# Nanobody replacements against P53 and DNA damage-regulated protein 1

The target was P53 and DNA damage-regulated protein 1 from Plakobranchidae.

Target sequence: MENHQKISSILYEVKLKESQIRSVKNDISRLKDEVENLKLEEMWCYDPTGKRIVPTAEEQAAEISQNLAEYPHLVEDTVKALLQKKLDLQNDLDELRQKSSEIDPFS

Starting nanobody (the binder), numbered sequentially along its chain: QVQLQESGGGLVQAGGSLRLSCAASGSTSTIFLMGWYRQAPGKQREFVAISLPSSEAYAGSVKGRFTISRDNAKNTVYLQMNSLEPEDTAVYYCNVRQDRRPYWGQGTQVTVSA

Computed backbone of the complex, before any changes:
């Protein structure tokens, strides 16, 4: 009975770690997409004739250019931290799976 | 147009705690990205913590001591800072991202004395 409860607890933790890993992967992907979208927004500050959309386009372009100078670095820091979190979660998951495999369910 | 108001900074002794708050106004929807950066005198601004809808992440130097949380109904992000050390002394900036544009707060001073 005690070993059955240990196995059930470990399996619950495994499911949590798997869900957390998926969430981290999804958030990394969205952050990278946001940087790509910011580059596209800078490119699209001009109408088809190449004229700026004034006056809001000039203010928007300056804001986007400042963001492009800053935001990829912010995203890089965040992605680095999330990749480390993912590695830690994967290590935790591997340890949990090993613990589960070592428990005799029939004791 | 998003406007940010930080609060909670101050002077604290080493080993102490502070809780920073940053309220975002001017948005009708839940803000996707909310986070904290800091800048010490003579140093570059550095990442501290970020809150995303399903995850959060921390700089290695604050992991285990700082906790980020958010209240989506109020568009407010918090930074609970425990076990503060003198090297945590900096101006702390709130950052949010709305409509793919970042917005920054004016900063709040945190000073940790030995």
């Amino acid at each position: 009975m005690e070993n059955h409860q240990k196995i059930s607890s470990i399996l619950y933790e495994v499911k949590l770690k798997e869900s957390q890993i998926r969430s981290v992967k999804n958030d990394i992907s969205r952050l990278k997409d946001e940087v790509e979208n910011l580059k596209l927004e800078e490119m699209w500050c001009y109408d088809p004739t190449g004229k700026r959309i004034v006056p809001t386009a000039e203010e928007q372009a300056a804001e986007i250019s400042q963001n492009l100078a800053e935001y990829p670095h912010l995203v890089e820091d965040t992605v680095k931290a999330l990749l480390q979190k993912k590695l830690d979660l994967q290590n935790d998951l591997d340890e949990l799976r090993q613990k589960s495999s070592e428990i005799d369910p029939f004791s | 147009q998003v406007q940010l108001q930080e609060s909670g900074g101050g002077l604290v002794q080493a080993g102490g705690s502070l809780r920073l708050s940053c309220a975002a106004s001017g948005s009708t929807s839940t803000i996707f990205l909310m986070g904290w950066y800091r800048q010490a005198p003579g140093k570059q601004r550095e990442f501290v913590a970020i809150s995303l809808p399903s995850s959060e992440a921390y700089a290695g130097s604050v992991k285990g001591r700082f906790t980020i949380s958010r209240d989506n109904a109020k568009n407010t992000v918090y930074l609970q800072m425990n076990s503060l050390e003198p090297e945590d002394t900096a101006v702390y900036y709130c950052n949010v991202r709305q409509d793919r544009r970042p917005y920054w707060g004016q900063g709040t001073q945190v000073t940790v004395s030995a």

All structures and outcomes were computed, and none was tested experimentally.

## 1. L52K

L52, in the binder's CDR2, lay against target D27 and L31. Incorporating L52K was predicted to reduce affinity, and the starting design remained the running best. No reliable pose emerged; lysine's charge may have suited this partly nonpolar site poorly.

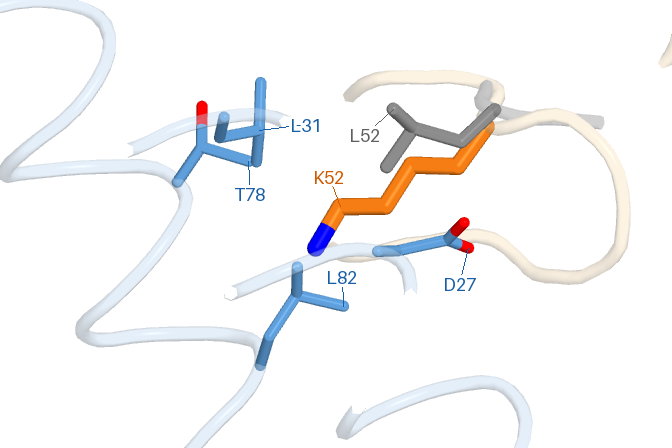
L52K, overlaid on the earlier pose, near target D27 and L31, with the old side chain gray, the new one orange and target residues blue. Dashes in these pictures mark polar contacts in a single prediction; the text goes by what most predictions agree on, which may be fewer bonds.

## 2. R100F

R100, in CDR3, touched target N37 and formed a salt bridge with E41. The sequence containing R100F was predicted to bind more tightly and became the running best. The ring contacted target E34, N37, L38 and E41, while binder R97 gained hydrogen bonds to target T78 and the L74 backbone. Nonpolar packing apparently outweighed the lost salt bridge.

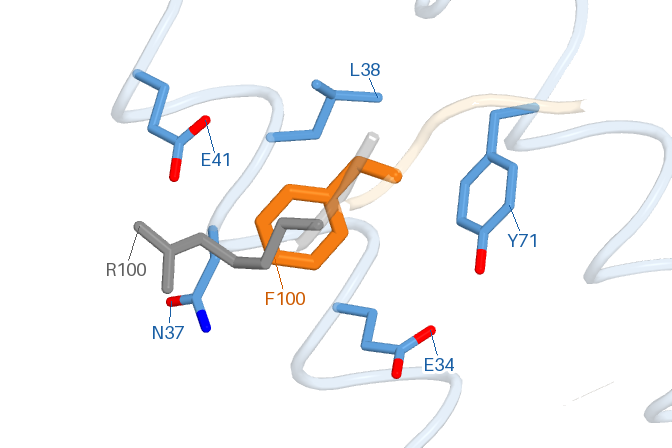
R100F with target E34, N37, L38 and E41.

## 3. R97L

Besides making those hydrogen bonds, CDR3 residue R97 rested on target Y71 and L74. For R97L, the computed call was no appreciable difference, and arginine was kept. Leucine preserved the packing without the hydrogen bonds, suggesting that they added little net benefit.

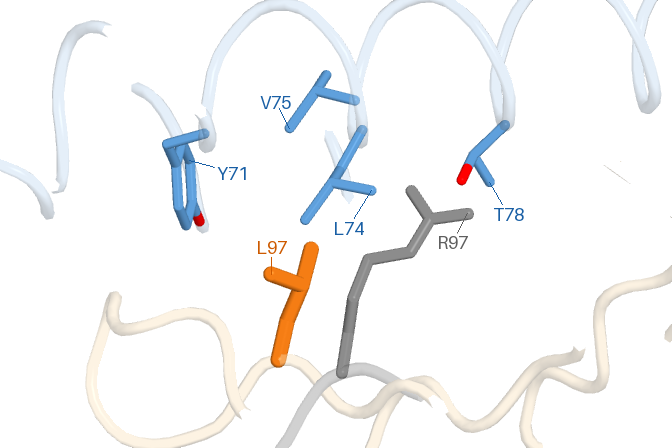
R97L with target Y71, L74 and T78.

## 4. F32R

F32, in CDR1, contacted target R30, L31 and E34. Incorporating F32R was predicted to boost affinity, and the replacement was carried forward. Arginine touched only R30, bringing like charges together, which did not explain the gain. Elsewhere, binder Y37 gained contact with target D77, and binder L52 with target T78.

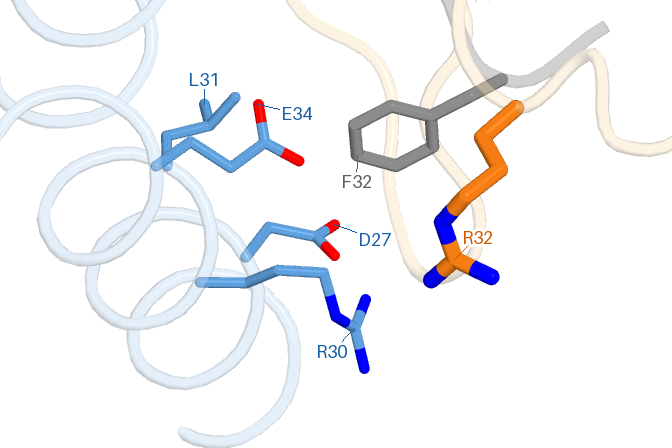
F32R with target R30, L31 and E34.

## 5. R32Y and S55T

Binder R32 sat beside target R30, and CDR2 residue S55 hydrogen-bonded to target D27. The sequence containing R32Y and S55T bound about as tightly as the running best in the prediction and was set aside. Tyrosine removed the charge repulsion and hydrogen-bonded to D27, while threonine exchanged its position's D27 bonds for contact with target V24. These effects may have cancelled.

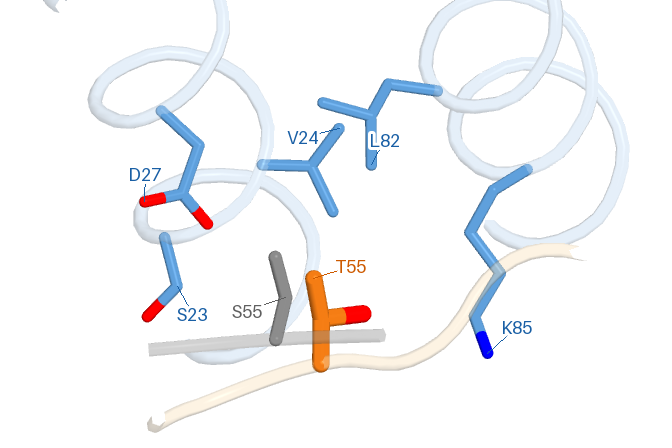
S55T with target V24 and D27.

## 6. L33W

L33, in CDR1, only grazed target L31. The predicted call for L33W was essentially no change, so leucine stayed. Tryptophan reached target R30, L31 and E34 and hydrogen-bonded to E34. However, binder F100 and P102 lost contact with target L38 and E70, respectively, possibly offsetting that gain.

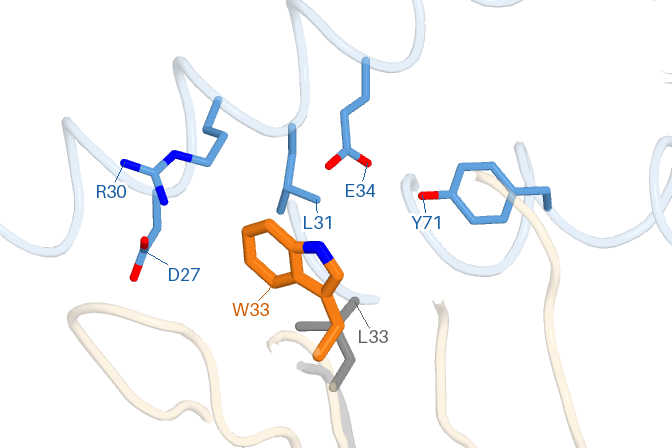
L33W with target R30, L31 and E34.

## 7. A57R

A57, in CDR2, nestled against target A81 and L82. Incorporating A57R was predicted to reduce affinity sharply, and the mutant was dropped. Its placement on the target was uncertain. A long, charged side chain probably could not fit where a methyl group had met the helix.

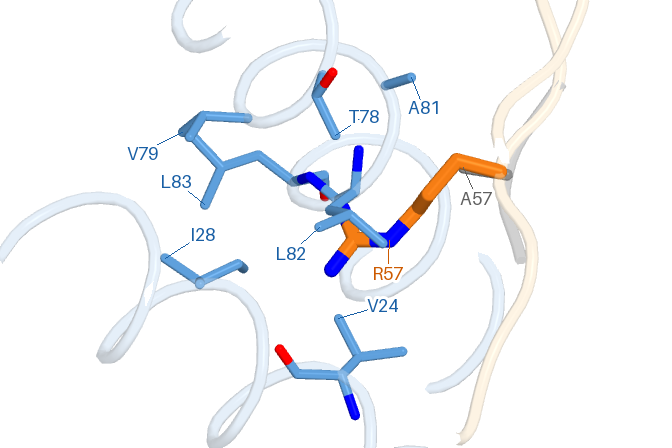
A57R, overlaid on the earlier pose, near target A81 and L82.

## 8. L33V

This mutant replaced binder L33, with its marginal contact to target L31, by valine. The sequence containing L33V was predicted to bind more loosely and was not kept. Valine made no consistent target contact; binder Y37 also lost target D77, and binder F100 lost target L38. Since tryptophan was tolerated, this position may have needed bulk to support neighbouring residues.

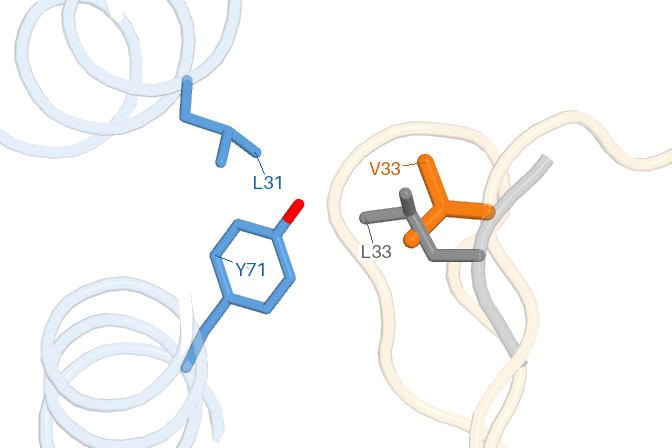
L33V with target L31 and Y71.

## 9. A57P

Proline replaced binder A57, which faced target A81 and L82. The computed call for A57P was much worse, and alanine was retained. Proline kept both contacts, but neighbouring binder E56 lost its salt bridge to target K85. The rigid ring, which leaves no backbone NH, may have strained this part of CDR2.

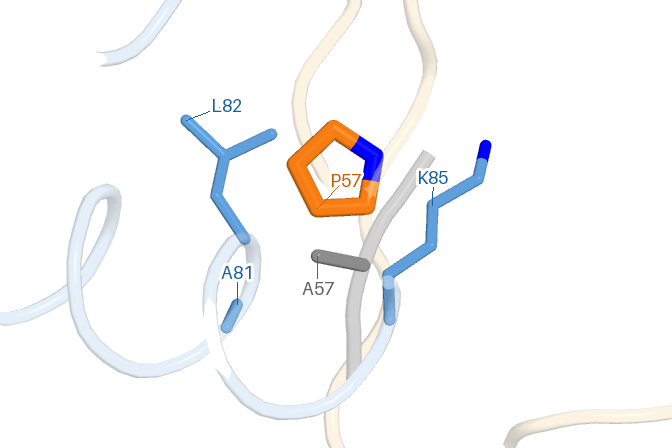
A57P with target A81, L82 and K85.

## 10. F100P

In the running best, binder F100 lay against target E34 and L38. Incorporating F100P was predicted to weaken binding greatly, and it was discarded. Proline touched only target Y71, and binder Y37 lost its hold on target D77. Proline was probably too short to reach L38 and may have distorted CDR3.

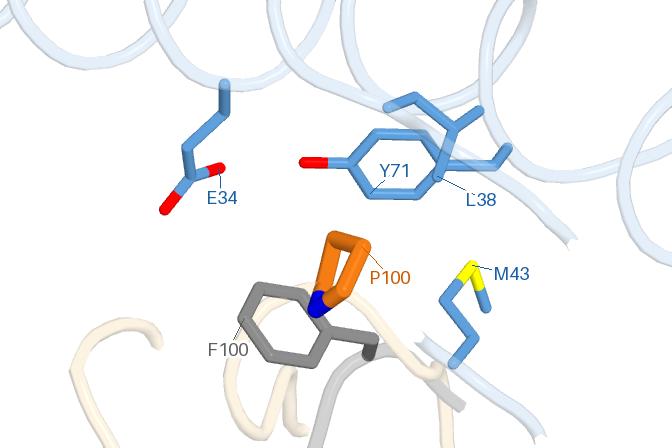
F100P with target E34, L38 and Y71.

## 11. F100L

Leucine next replaced binder F100 at target E34 and L38. The sequence containing F100L was predicted to bind more tightly and became the running best. Leucine maintained those contacts and added target N37. The site apparently rewarded a well-fitting nonpolar side chain without requiring an aromatic ring.

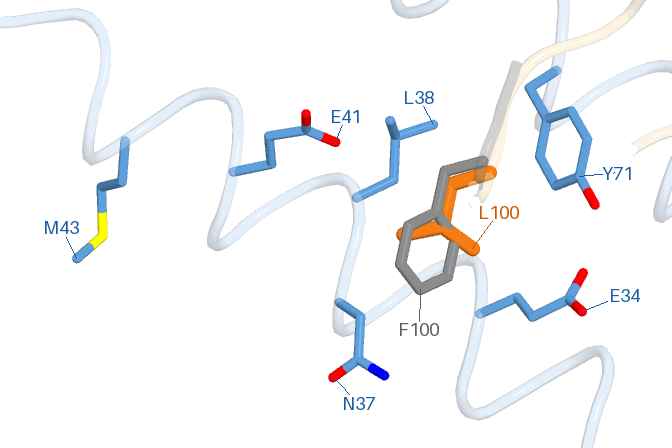
F100L with target E34, N37 and L38.

## 12. L100M

Binder L100 contacted target E34, N37 and L38. For L100M, the predicted call was about even, and leucine remained. Methionine kept E34 and L38 and traded N37 for target Y71, consistent with a site accepting either medium-sized aliphatic side chain.

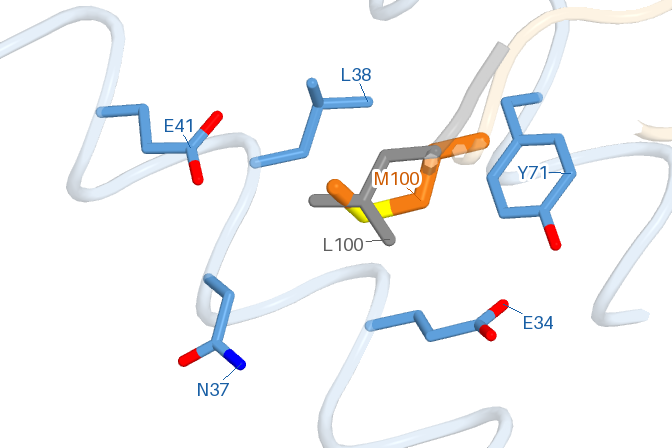
L100M with target E34, N37, L38 and Y71.

## 13. I50V

I50, in CDR2, rested on target T78. Incorporating I50V was predicted to leave affinity largely unaltered, and it was not adopted. Valine still reached T78, so isoleucine's extra carbon seemed dispensable.

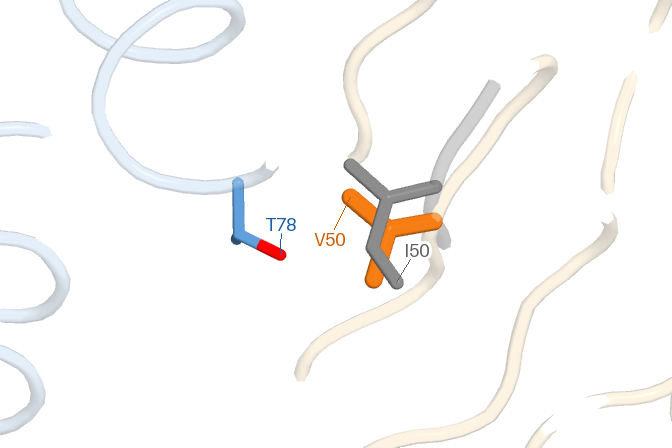
I50V with target T78.

## 14. S55G and Q98H

Binder S55 hydrogen-bonded to target D27, whereas CDR3 residue Q98 had no persistent target contact. The sequence containing S55G and Q98H was predicted to bind more tightly, and both replacements entered the running best.

Glycine only brushed target K85, and histidine remained out of steady contact. Binder P53 gained target D27 and binder S54 gained target S23 and V24, although the salt bridge from binder E56 to K85 disappeared. Glycine's flexibility may have let CDR2 settle differently, but neither replacement was tested alone.

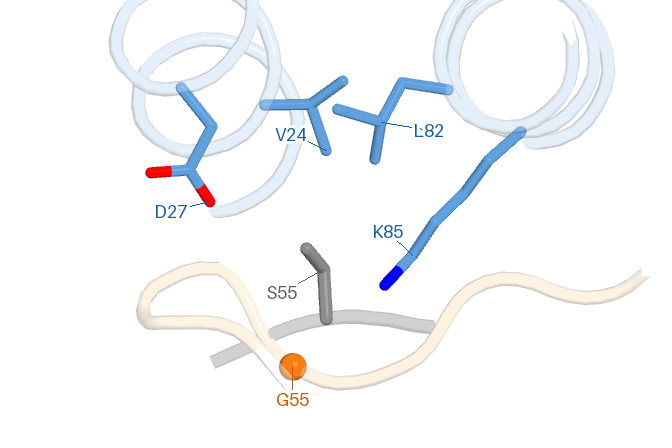
S55G with target V24, D27 and K85.

## 15. L52V

Binder L52 now touched target D27 and L82. The computed call for L52V was no clear difference, and the running best stood. Valine retained D27 but not L82. Together with the lysine mutant, this suggested that nonpolar character mattered more here than length.

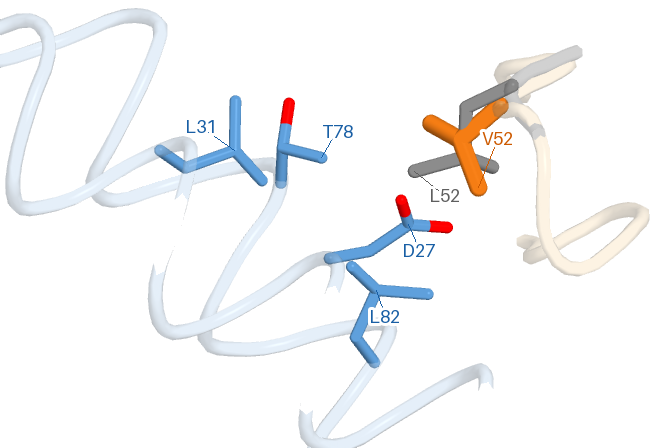
L52V with target D27 and L82.

## 16. N95E and R101N

In CDR3, N95 lightly contacted target L74, and R101 formed a salt bridge with target E63. Incorporating N95E and R101N was predicted to reduce affinity severely, and neither was kept. The complex could not be modelled with confidence. Placing a charge beside L74 or removing the E63 partner could each have contributed; their effects were not separated.

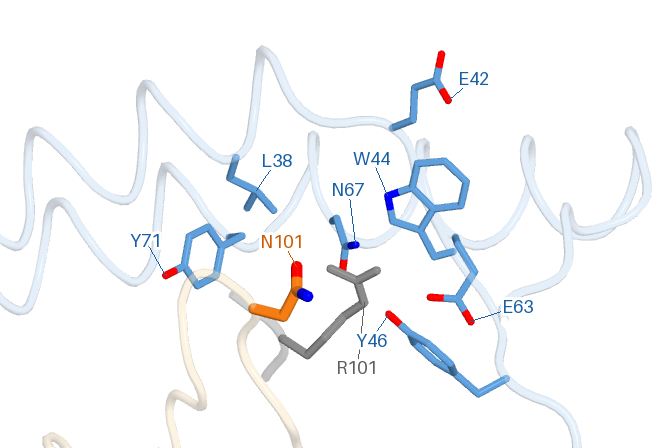
R101N with target E63, N67 and Y71.

## 17. N95F

Phenylalanine replaced binder N95 at its slight contact with target L74. The sequence containing N95F was predicted to bind far more loosely and was rejected. The ring leaned on L74, but binder R45 lost its salt bridge to target E70, binder R97 its hydrogen bond to the L74 backbone, and binder P53 its contact with target D27. Extra bulk may have displaced the nanobody.

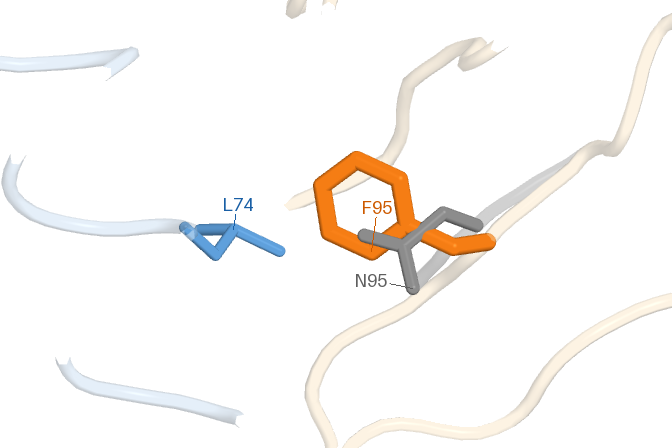
N95F with target L74.

## Final design and the target's preferences

The best design overall carried F32R, S55G, Q98H and R100L. It had a confidently modelled interface and was predicted to bind far better than the starting nanobody.

Final sequence: QVQLQESGGGLVQAGGSLRLSCAASGSTSTIRLMGWYRQAPGKQREFVAISLPSGEAYAGSVKGRFTISRDNAKNTVYLQMNSLEPEDTAVYYCNVRHDLRPYWGQGTQVTVSA

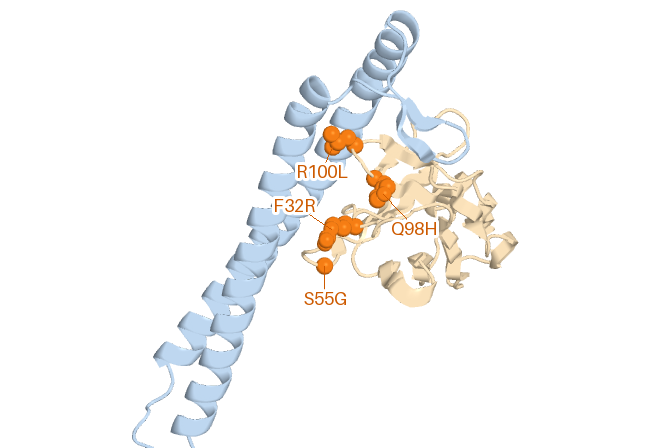
The final complex, with the target pale blue, the binder pale orange and side chains differing from the start as orange spheres.

The predictions favored a medium-sized nonpolar residue, leucine or methionine, at binder position 100 against target E34 and L38. In CDR2, they favored alanine at 57 against target A81 and L82, and accepted aliphatic residues at 50 and 52, facing target T78 and D27, respectively. Binder position 33 suited leucine or tryptophan, while 97 accepted arginine or leucine over target Y71 and L74. Binder R32 was favored over phenylalanine for unclear reasons, and G55 and H98 were supported only as a pair.

In the final model, binder Y37, F47, P102 and W104 covered the target helix from E70 to A81, and binder S54 hydrogen-bonded to target D27 and K85. Binder R45, K63 and R101 formed salt bridges with target E70, D88 and E63, respectively. None of these positions was varied alone.

In the binder, the predictions argued against lysine at 52, valine at 33, arginine at 57, proline at 57 or 100, phenylalanine at 95, and N95E combined with R101N.